Antibody Fv substitutions against NPC intracellular cholesterol transporter 2-like

The target was NPC intracellular cholesterol transporter 2-like, from Bolinopsis microptera.

Target sequence: MVSPRTFLFLFFSLCVCYGVDLAHKDCGSTGEVIKVFSEDCADPVCKAKKGHSYQIQMEFKPAGQVTTLKALLYGVISGIPIPFPLPQPDGCVACGNVCPISAATDSTYSAALKVESAYPAIKIVSRWILQDQDSVKVICIEIPVVIIS

Starting Fv, numbered sequentially along each chain: VH: EVQLQESGPSLVKPSQTLSLTCSVTGDSITKDVWSWIRKFPGNKLEYMGYIFYAGFTFYHPSLKSRISITRDTSKNQYYLQLNSVTTEDTATYYCARGDFAYWGQGTSVTVSS VL: DIVLTQSPATLSVTPGDSVSLSCRASQSIHTYLHWYQQKSHESPRLLIKYDNKRASGIPSRFSGSGSGTDFTLSINSVETEDFGMYFCQQNSLEDITFGGGTKLEIK

Predicted structure:
């Protein structure tokens, strides 16, 4: 259960306090995934309309110290991870994180993604990876998305 | 139902360009991911790259300066072009659909003067 | 680059034996590991996807196990049609790589 305790941060627009919890699966996180959500989605499986932007936020705790943190996004299609660029792939500067991040420290990554008109209108699995300095996957989650026209 | 078939020359001289065609039946190349893979003498497999919906491509970094993957959607074909070949490019070349459940039969290419 | 190391390089067995083939990844790939069979003069044939899921039409004598960095393909009661090359392949990131293969041959 997520109780939206409204703790209003006065914010950069990329990092928010709550939204709809998103369906997701673990794909090898060494850290603890606390919450995956979006204020821009109406349903746990986001129906993402072409031409619109969708903010995705994940909250987590790393298992060990993180000195660098790189975010990667893939759309997985027929078993092929197709890379998609992130507006801010440096997790050390996202949402007020400061590297090094100590073990078990509450941490946040957020991205706003534009759904381009050239994308196919299909169900996809988005694979989100946050890698540390040793290429260890602090976070690996797969978030299903339906791209609609 | 899905079938892929490679075609092209079996012999190419060093420094020339290798050009191969993959003909696809039973599925449209405008959907899914379409790959090229090669197998060297000694049974080493190398993933070369793909072409995806809207014409996006990916190339293995070691080949990036020499490889091109293109398509002709009206013929339901996609193509491999590998420039400046050497004897180290001698291999059997396969086309495959992205889930790798469907492979072409392979075409053997020898690079030799 | 994620390197996949297969062992042994060659495995000689009699039909009816049960065997295990190893694939080790240079870094964790969770369960994004797939197995292929290739017989002489044939294309690779997908056997197991995502570590332990048999592809369509693959006999139940083939099974996969493992996770992270250590993976195993098991063949229970090898049949004469099973002799050939076996490859592992990973797709954890966009860098798709194959292992060096294990040759399964008749003793």
């Amino acid at each position: 259960m997520v109780s939206p305790r409204t703790f209003l941060f006065l914010f950069f627009s990329l990092c928010v306090c709550y939204g709809v919890d998103l369906a997701h699966k673990d794909c090898g996180s060494t850290g603890e995934v606390i919450k995956v959500f979006s204020e821009d989605c109406a349903d746990p499986v986001c129906k993402a309309k072409k031409g619109h932007s969708y903010q995705i936020q994940m909250e987590f705790k790393p298992a060990g110290q993180v000195t660098t943190l790189k975010a990667l996004l893939y759309g997985v299609i027929s078993g092929i991870p197709i890379p998609f660029p992130l507006p801010q792939p440096d997790g050390c500067v996202a949402c007020g994180n400061v590297c090094p991040i100590s073990a078990a420290t509450d941490s946040t990554y957020s991205a706003a993604l534009k759904v381009e008109s050239a994308y196919p209108a299909i169900k996809i699995v988005s694979r989100w990876i946050l890698q540390d300095q040793d290429s260890v996957k602090v976070i690996c989650i797969e978030i299903p998305v339906v791209i609609i026209s | 139902e899905v079938q892929l078939q490679e075609s092209g020359p079996s012999l190419v001289k060093p420094s020339q360009t290798l050009s191969l065609t993959c003909s696809v039946t039973g599925d449209s190349i405008t959907k899914d991911v379409w790959s090229w893979i090669r197998k060297f003498p000694g049974n080493k497999l190398e993933y070369m790259g793909y072409i995806f919906y809207a014409g996006f491509t990916f190339y293995h970094p070691s080949l990036k300066s020499r490889i091109s993957i293109t398509r002709d959607t009206s013929k339901n074909q996609y193509y491999l072009q590998l420039n400046s070949v050497t004897t180290e490019d001698t291999a059997t070349y396969y086309c495959a659909r992205g889930d790798f459940a469907y492979w072409g039969q392979g075409t053997s290419v020898t690079v030799s003067s | 680059d994620i390197v996949l190391t297969q062992s042994p390089a060659t495995l000689s067995v009699t039909p009816g034996d049960s065997v295990s083939l190893s694939c080790r990844a240079s870094q964790s790939i969770h369960t994004y590991l797939h197995w292929y069979q290739q017989k002489s003069h044939e294309s690779p044939r997908l056997l197991i996807k995502y570590d332990n899921k048999r592809a369509s039409g693959i006999p139940s004598r083939f099974s996969g196990s493992g996770s992270g960095t250590d993976f195993t393909l098991s063949i229970n009661s090898v049949e004469t049609e099973d002799f050939g090359m076996y490859f592992c392949q990973q797709n954890s990131l966009e860098d798709i790589t194959f292992g060096g293969g294990t040759k399964l041959e008749i003793k």

Nothing was tested in the laboratory, and all structures and effects on binding are a model's predictions.

Design 1. Light-chain p.Glu94Leu ranked lower than the starting Fv, which remained the incumbent, or best design so far. This CDR-L3 glutamate had lain against target Tyr74 and hydrogen-bonded to it. Leucine touched target Tyr74 and Pro83 but could not make that bond. Light-chain Ser28 and Leu93 also lost contacts, with target Lys137 and Tyr74 respectively. The added nonpolar contact apparently did not cover these losses.

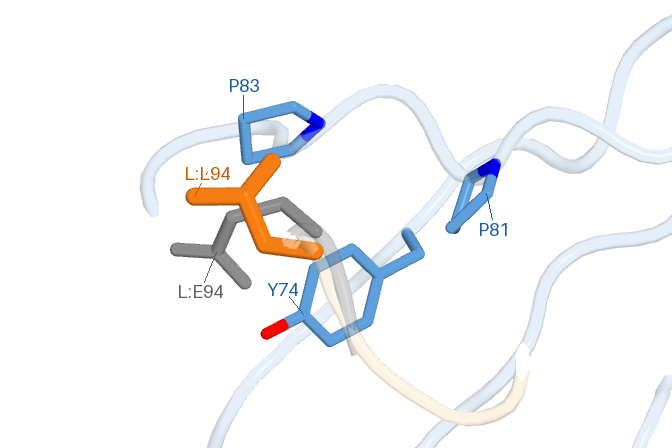
Light-chain p.Glu94Leu near target Tyr74, Pro81 and Pro83, with the old side chain gray, the new one orange and target residues blue. The close-ups each come from a single predicted structure, whose polar contacts are dashed; only those that persist from model to model count as bonds in the text.

Design 2. With light-chain p.His30Thr and p.Leu93Glu together, the Fv was far less likely to bind, by the model. His30 in CDR-L1 had rested on target Cys27 and Gly28, and Leu93 in CDR-L3 on target Tyr74. The variant could not be placed reliably on the target, so its contacts were unknown and neither substitution could be singled out.

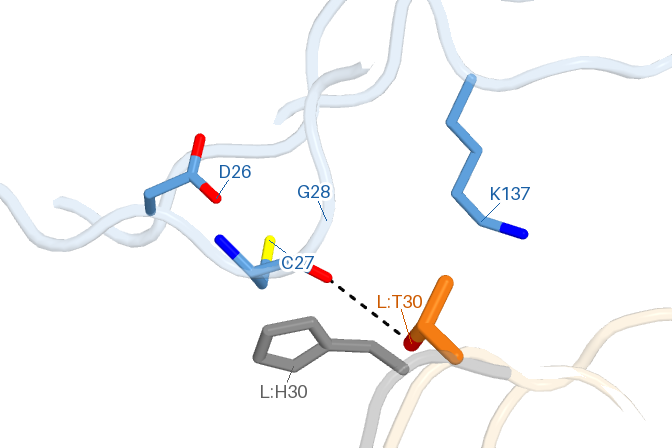
Light-chain p.His30Thr near target Asp26, Cys27, Gly28 and Lys137.

Design 3. Light-chain p.Tyr32Glu ranked about level with the incumbent and was not kept. The CDR-L1 tyrosine had contacted target Cys27, Arg127 and Glu142, hydrogen-bonding to the last two. Glutamate formed a salt bridge with target Arg127 but brought its negative charge close to target Glu142, and light-chain Ser28 lost its bond to target Lys137. Gains and losses may have roughly cancelled.

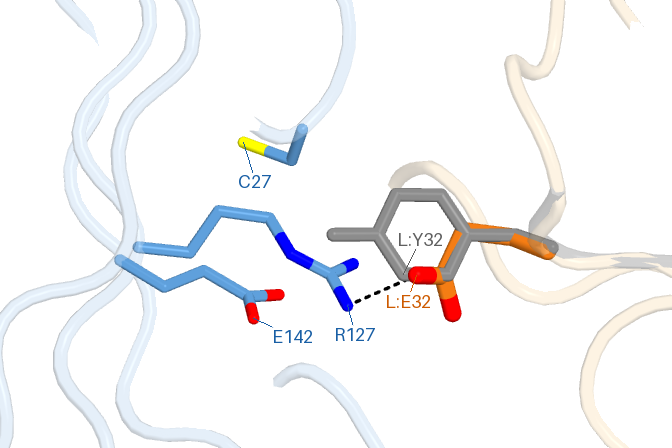
Light-chain p.Tyr32Glu near target Cys27, Arg127 and Glu142.

Design 4. Combining heavy-chain p.Tyr53Trp with light-chain p.Glu94Trp lowered the ranking. In CDR-H2, the larger ring extended contact from target Pro120 to Ile77, Tyr119 and Ile122 as well. Light-chain Trp94 stayed against target Tyr74 without the hydrogen bond. Losing that bond was a plausible cost, as in design 1, although neither tryptophan was tested alone.

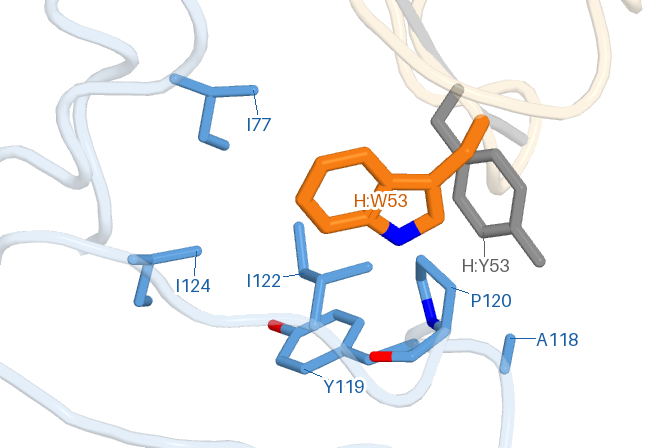
Heavy-chain p.Tyr53Trp near target Ile77, Tyr119, Pro120 and Ile122.

Design 5. Light-chain p.Tyr32Val left the Fv less likely to bind, by the model. Valine only grazed target Arg127, giving up the tyrosine's hydrogen bonds and its contacts with target Cys27 and Glu142. Heavy-chain Tyr47 gained a contact with target Ile80. Since glutamate had been tolerated here, the position seemed to need a polar group able to reach target Arg127.

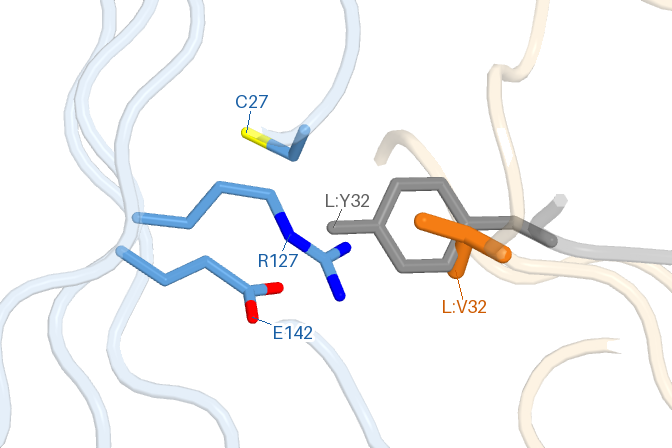
Light-chain p.Tyr32Val near target Cys27, Arg127 and Glu142.

Design 6. Light-chain p.Ser92Asp ranked higher and became the incumbent. This CDR-L3 position kept its backbone hydrogen bond to target Arg127, while its hydrogen bond to target Lys137 became a salt bridge. Pairing opposite charges probably outweighed the loss of two backbone hydrogen bonds elsewhere, from light-chain Ser28 to target Lys137 and from light-chain Asn91 to target Arg127.

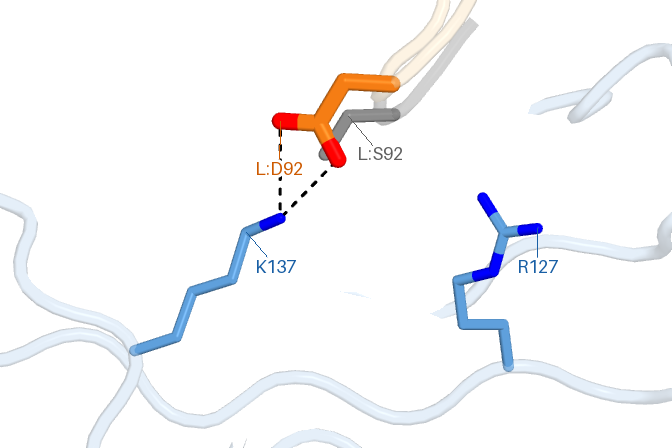
Light-chain p.Ser92Asp near target Arg127 and Lys137.

Design 7. Light-chain p.Leu93Glu, added to the Asp92 incumbent, ranked far lower. Leucine had lain against target Tyr74, and the glutamate variant yielded no dependable complex. The substitution removed a nonpolar contact and placed a third consecutive acidic residue in CDR-L3, either of which might have mattered in this background. It could also have accounted for design 2, leaving the effect of light-chain Thr30 unresolved.

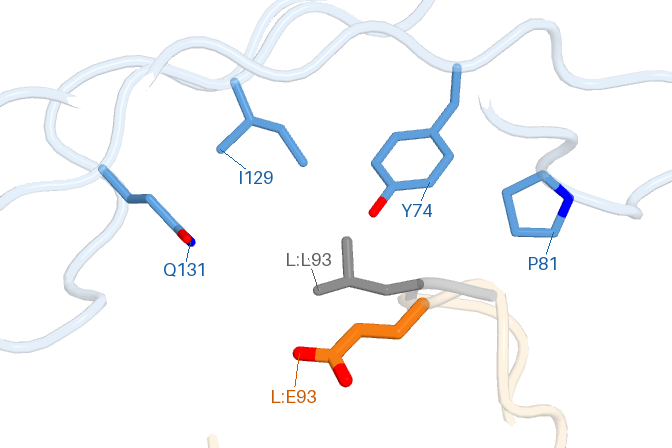
Light-chain p.Leu93Glu near target Tyr74, Pro81, Ile129 and Gln131.

Design 8. After light-chain p.Ser28Arg, the Fv was less likely to bind than the incumbent, by the model. At this CDR-L1 position, neither the incumbent's serine nor the longer, positively charged arginine held a lasting contact with the target. The contacts therefore did not explain the decline.

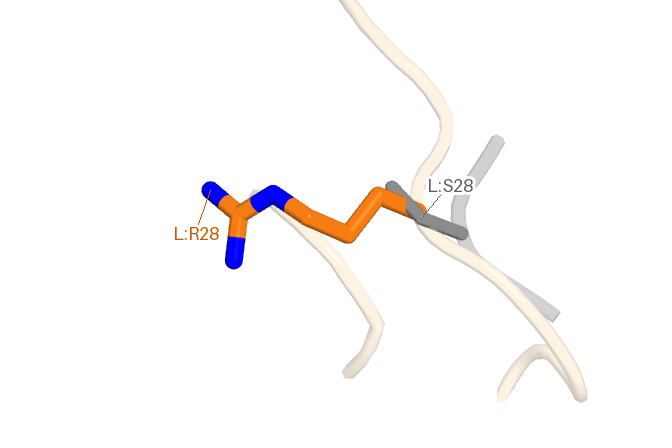
Light-chain p.Ser28Arg, with no target residue close enough to be drawn.

Design 9. Light-chain p.Asn91Leu and p.Ile96Leu, both in CDR-L3, together raised the ranking and were carried forward. Asn91 had hydrogen-bonded to the backbone of target Gly79 and rested on target Pro81, whereas Leu91 only brushed these residues and target Arg127. Ile96 had scarcely reached target Ile80, but Leu96 settled against both Ile80 and Pro81. Light-chain Glu94 also gained contact with target Pro83. A closer fit to this hydrophobic strand may have repaid the lost bond, but neither substitution was isolated.

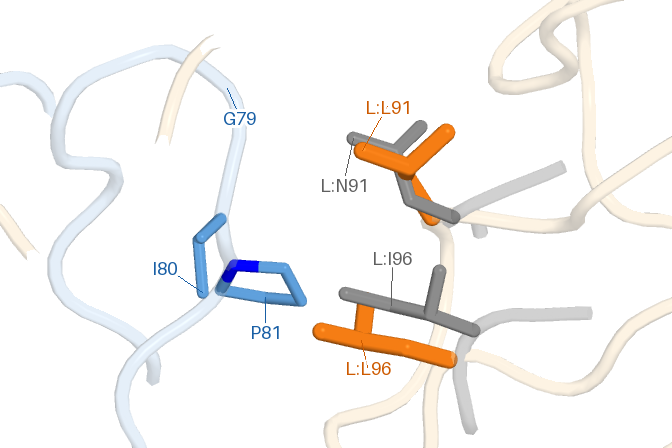
Light-chain p.Asn91Leu and p.Ile96Leu near target Gly79, Ile80 and Pro81.

Design 10. Light-chain p.Tyr32Val paired with p.Leu91Tyr fell far below the incumbent in rank. No trustworthy arrangement of the complex emerged. Tyr32 had supplied hydrogen bonds to target Arg127 and Glu142, and valine there had already ranked lower in design 5. A bulky ring replacing the lightly engaged Leu91 may also have crowded the region around target Gly79 and Pro81, though this was not tested separately.

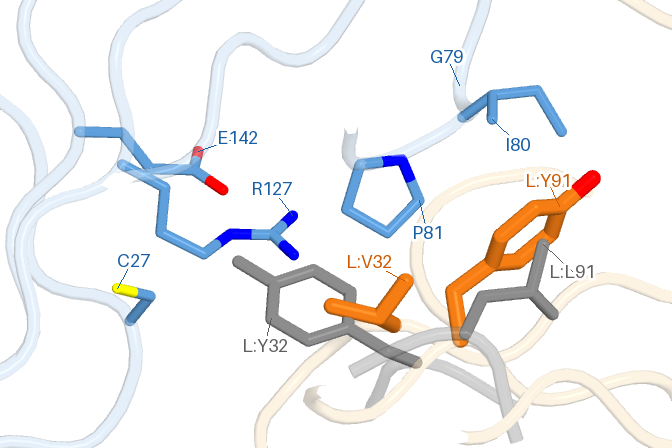
Light-chain p.Leu91Tyr and p.Tyr32Val near target Gly79, Pro81, Arg127 and Glu142.

Design 11. Light-chain p.Ile29Thr made binding far less likely, by the model. The CDR-L1 isoleucine had only skimmed target Lys137, and threonine made no persistent target contact, while light-chain Tyr32 gained contact with target Glu142. These small shifts did not explain so large a drop. Isoleucine here often anchors CDR-L1 in the antibody's core, so a smaller, polar side chain may have loosened the loop.

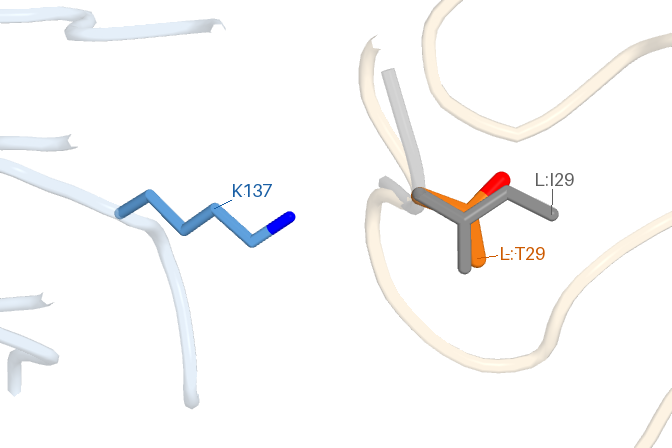
Light-chain p.Ile29Thr near target Lys137.

Design 12. The variant carrying heavy-chain p.Tyr50Arg and light-chain p.Leu96Ser ranked far lower. Heavy-chain Tyr50 in CDR-H2 had covered target Ile80 and Ile82, and light-chain Leu96 had covered target Ile80 and Pro81. The model could not position the variant with confidence. A charged residue and a small polar one were probably poor partners for this nonpolar surface, but their separate effects were unknown.

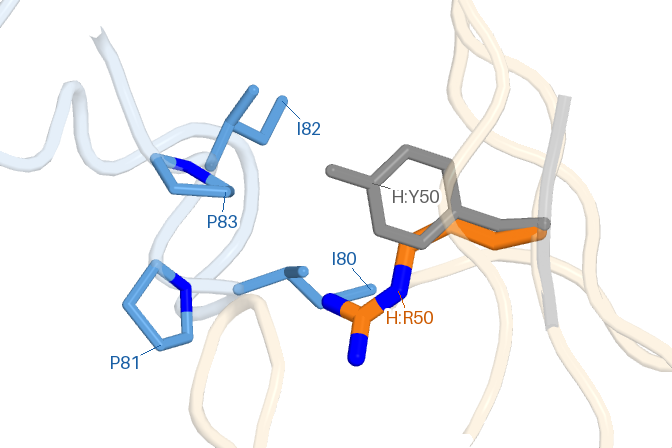
Heavy-chain p.Tyr50Arg, laid onto the earlier design's pose, near target Ile80, Pro81, Ile82 and Pro83.

Design 13. Heavy-chain p.Asp99Ser left the ranking essentially unchanged and was not retained. In the incumbent, this CDR-H3 aspartate made only glancing contact with target Ser78, and serine did the same. The negative charge thus appeared to contribute little.

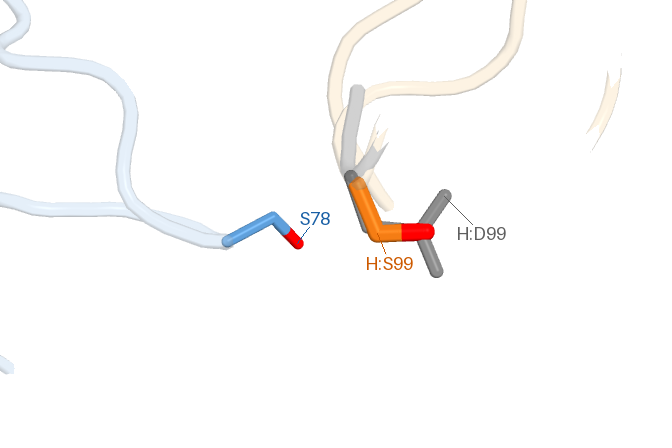
Heavy-chain p.Asp99Ser near target Ser78.

Design 14. With heavy-chain p.Tyr50Leu and light-chain p.Leu93Glu, the Fv was more likely to bind, by the model, and became the incumbent. Heavy-chain Leu50 preserved the contacts with target Ile80 and Ile82, and heavy-chain Phe58 newly met target Pro83. Light-chain Glu93 only brushed target Tyr74 and Pro81, where leucine had sat firmly against Tyr74. The smaller side chain at heavy-chain position 50 may have allowed a closer fit, but it was not tested alone. Glu93 had featured in the steep drops of designs 2 and 7, so its effect appeared to depend on its surroundings, which now also included light-chain Leu91 and Leu96.

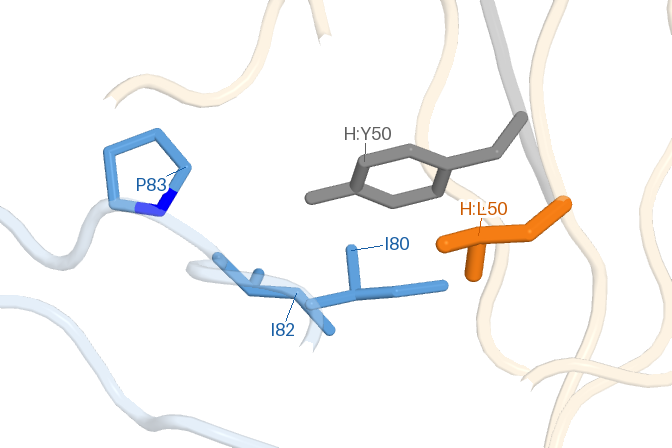
Heavy-chain p.Tyr50Leu near target Ile80, Ile82 and Pro83.

Design 14 was the best overall, ranking far higher than the starting Fv with a confidently predicted interface. It carried heavy-chain p.Tyr50Leu and light-chain p.Asn91Leu, p.Ser92Asp, p.Leu93Glu and p.Ile96Leu.

Final sequence: VH: EVQLQESGPSLVKPSQTLSLTCSVTGDSITKDVWSWIRKFPGNKLEYMGLIFYAGFTFYHPSLKSRISITRDTSKNQYYLQLNSVTTEDTATYYCARGDFAYWGQGTSVTVSS VL: DIVLTQSPATLSVTPGDSVSLSCRASQSIHTYLHWYQQKSHESPRLLIKYDNKRASGIPSRFSGSGSGTDFTLSINSVETEDFGMYFCQQLDEEDLTFGGGTKLEIK

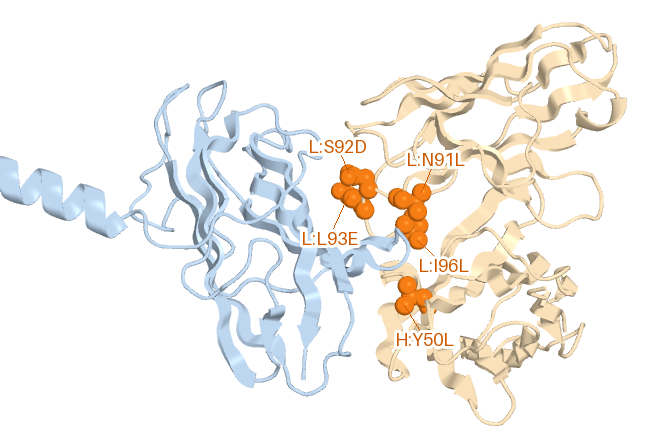
The whole final complex, with the target pale blue, the binder pale orange and side chains that differ from the start as orange spheres.

The predictions favored nonpolar side chains over target Ile77 and Ile80 through Pro83. Heavy-chain Val33, Leu50, Phe52, Phe58 and Phe100 and light-chain Leu96 supplied that cover, while heavy-chain Tyr53 and Phe56 lay on the target loop from Ala118 to Ile122. Around this patch, the model favored matched polar partners: an acid at light-chain 92 for target Lys137, a hydrogen-bonding glutamate at light-chain 94 for target Tyr74, and a long polar side chain at light-chain 32 for target Arg127, with tyrosine also bonding to target Glu142. Light-chain His30 against target Cys27 and Gly28, and heavy-chain Asp32 bonded to target Ser78, completed the interface.

The predictions disfavored trading the polar contacts at light-chain 32 and 94 for purely hydrophobic ones, and making heavy-chain 50 and light-chain 96 polar together. They also argued against arginine at light-chain 28 and threonine at light-chain 29, although these positions had little or no target contact. Glutamate at light-chain 93 was favored only as part of the final combination.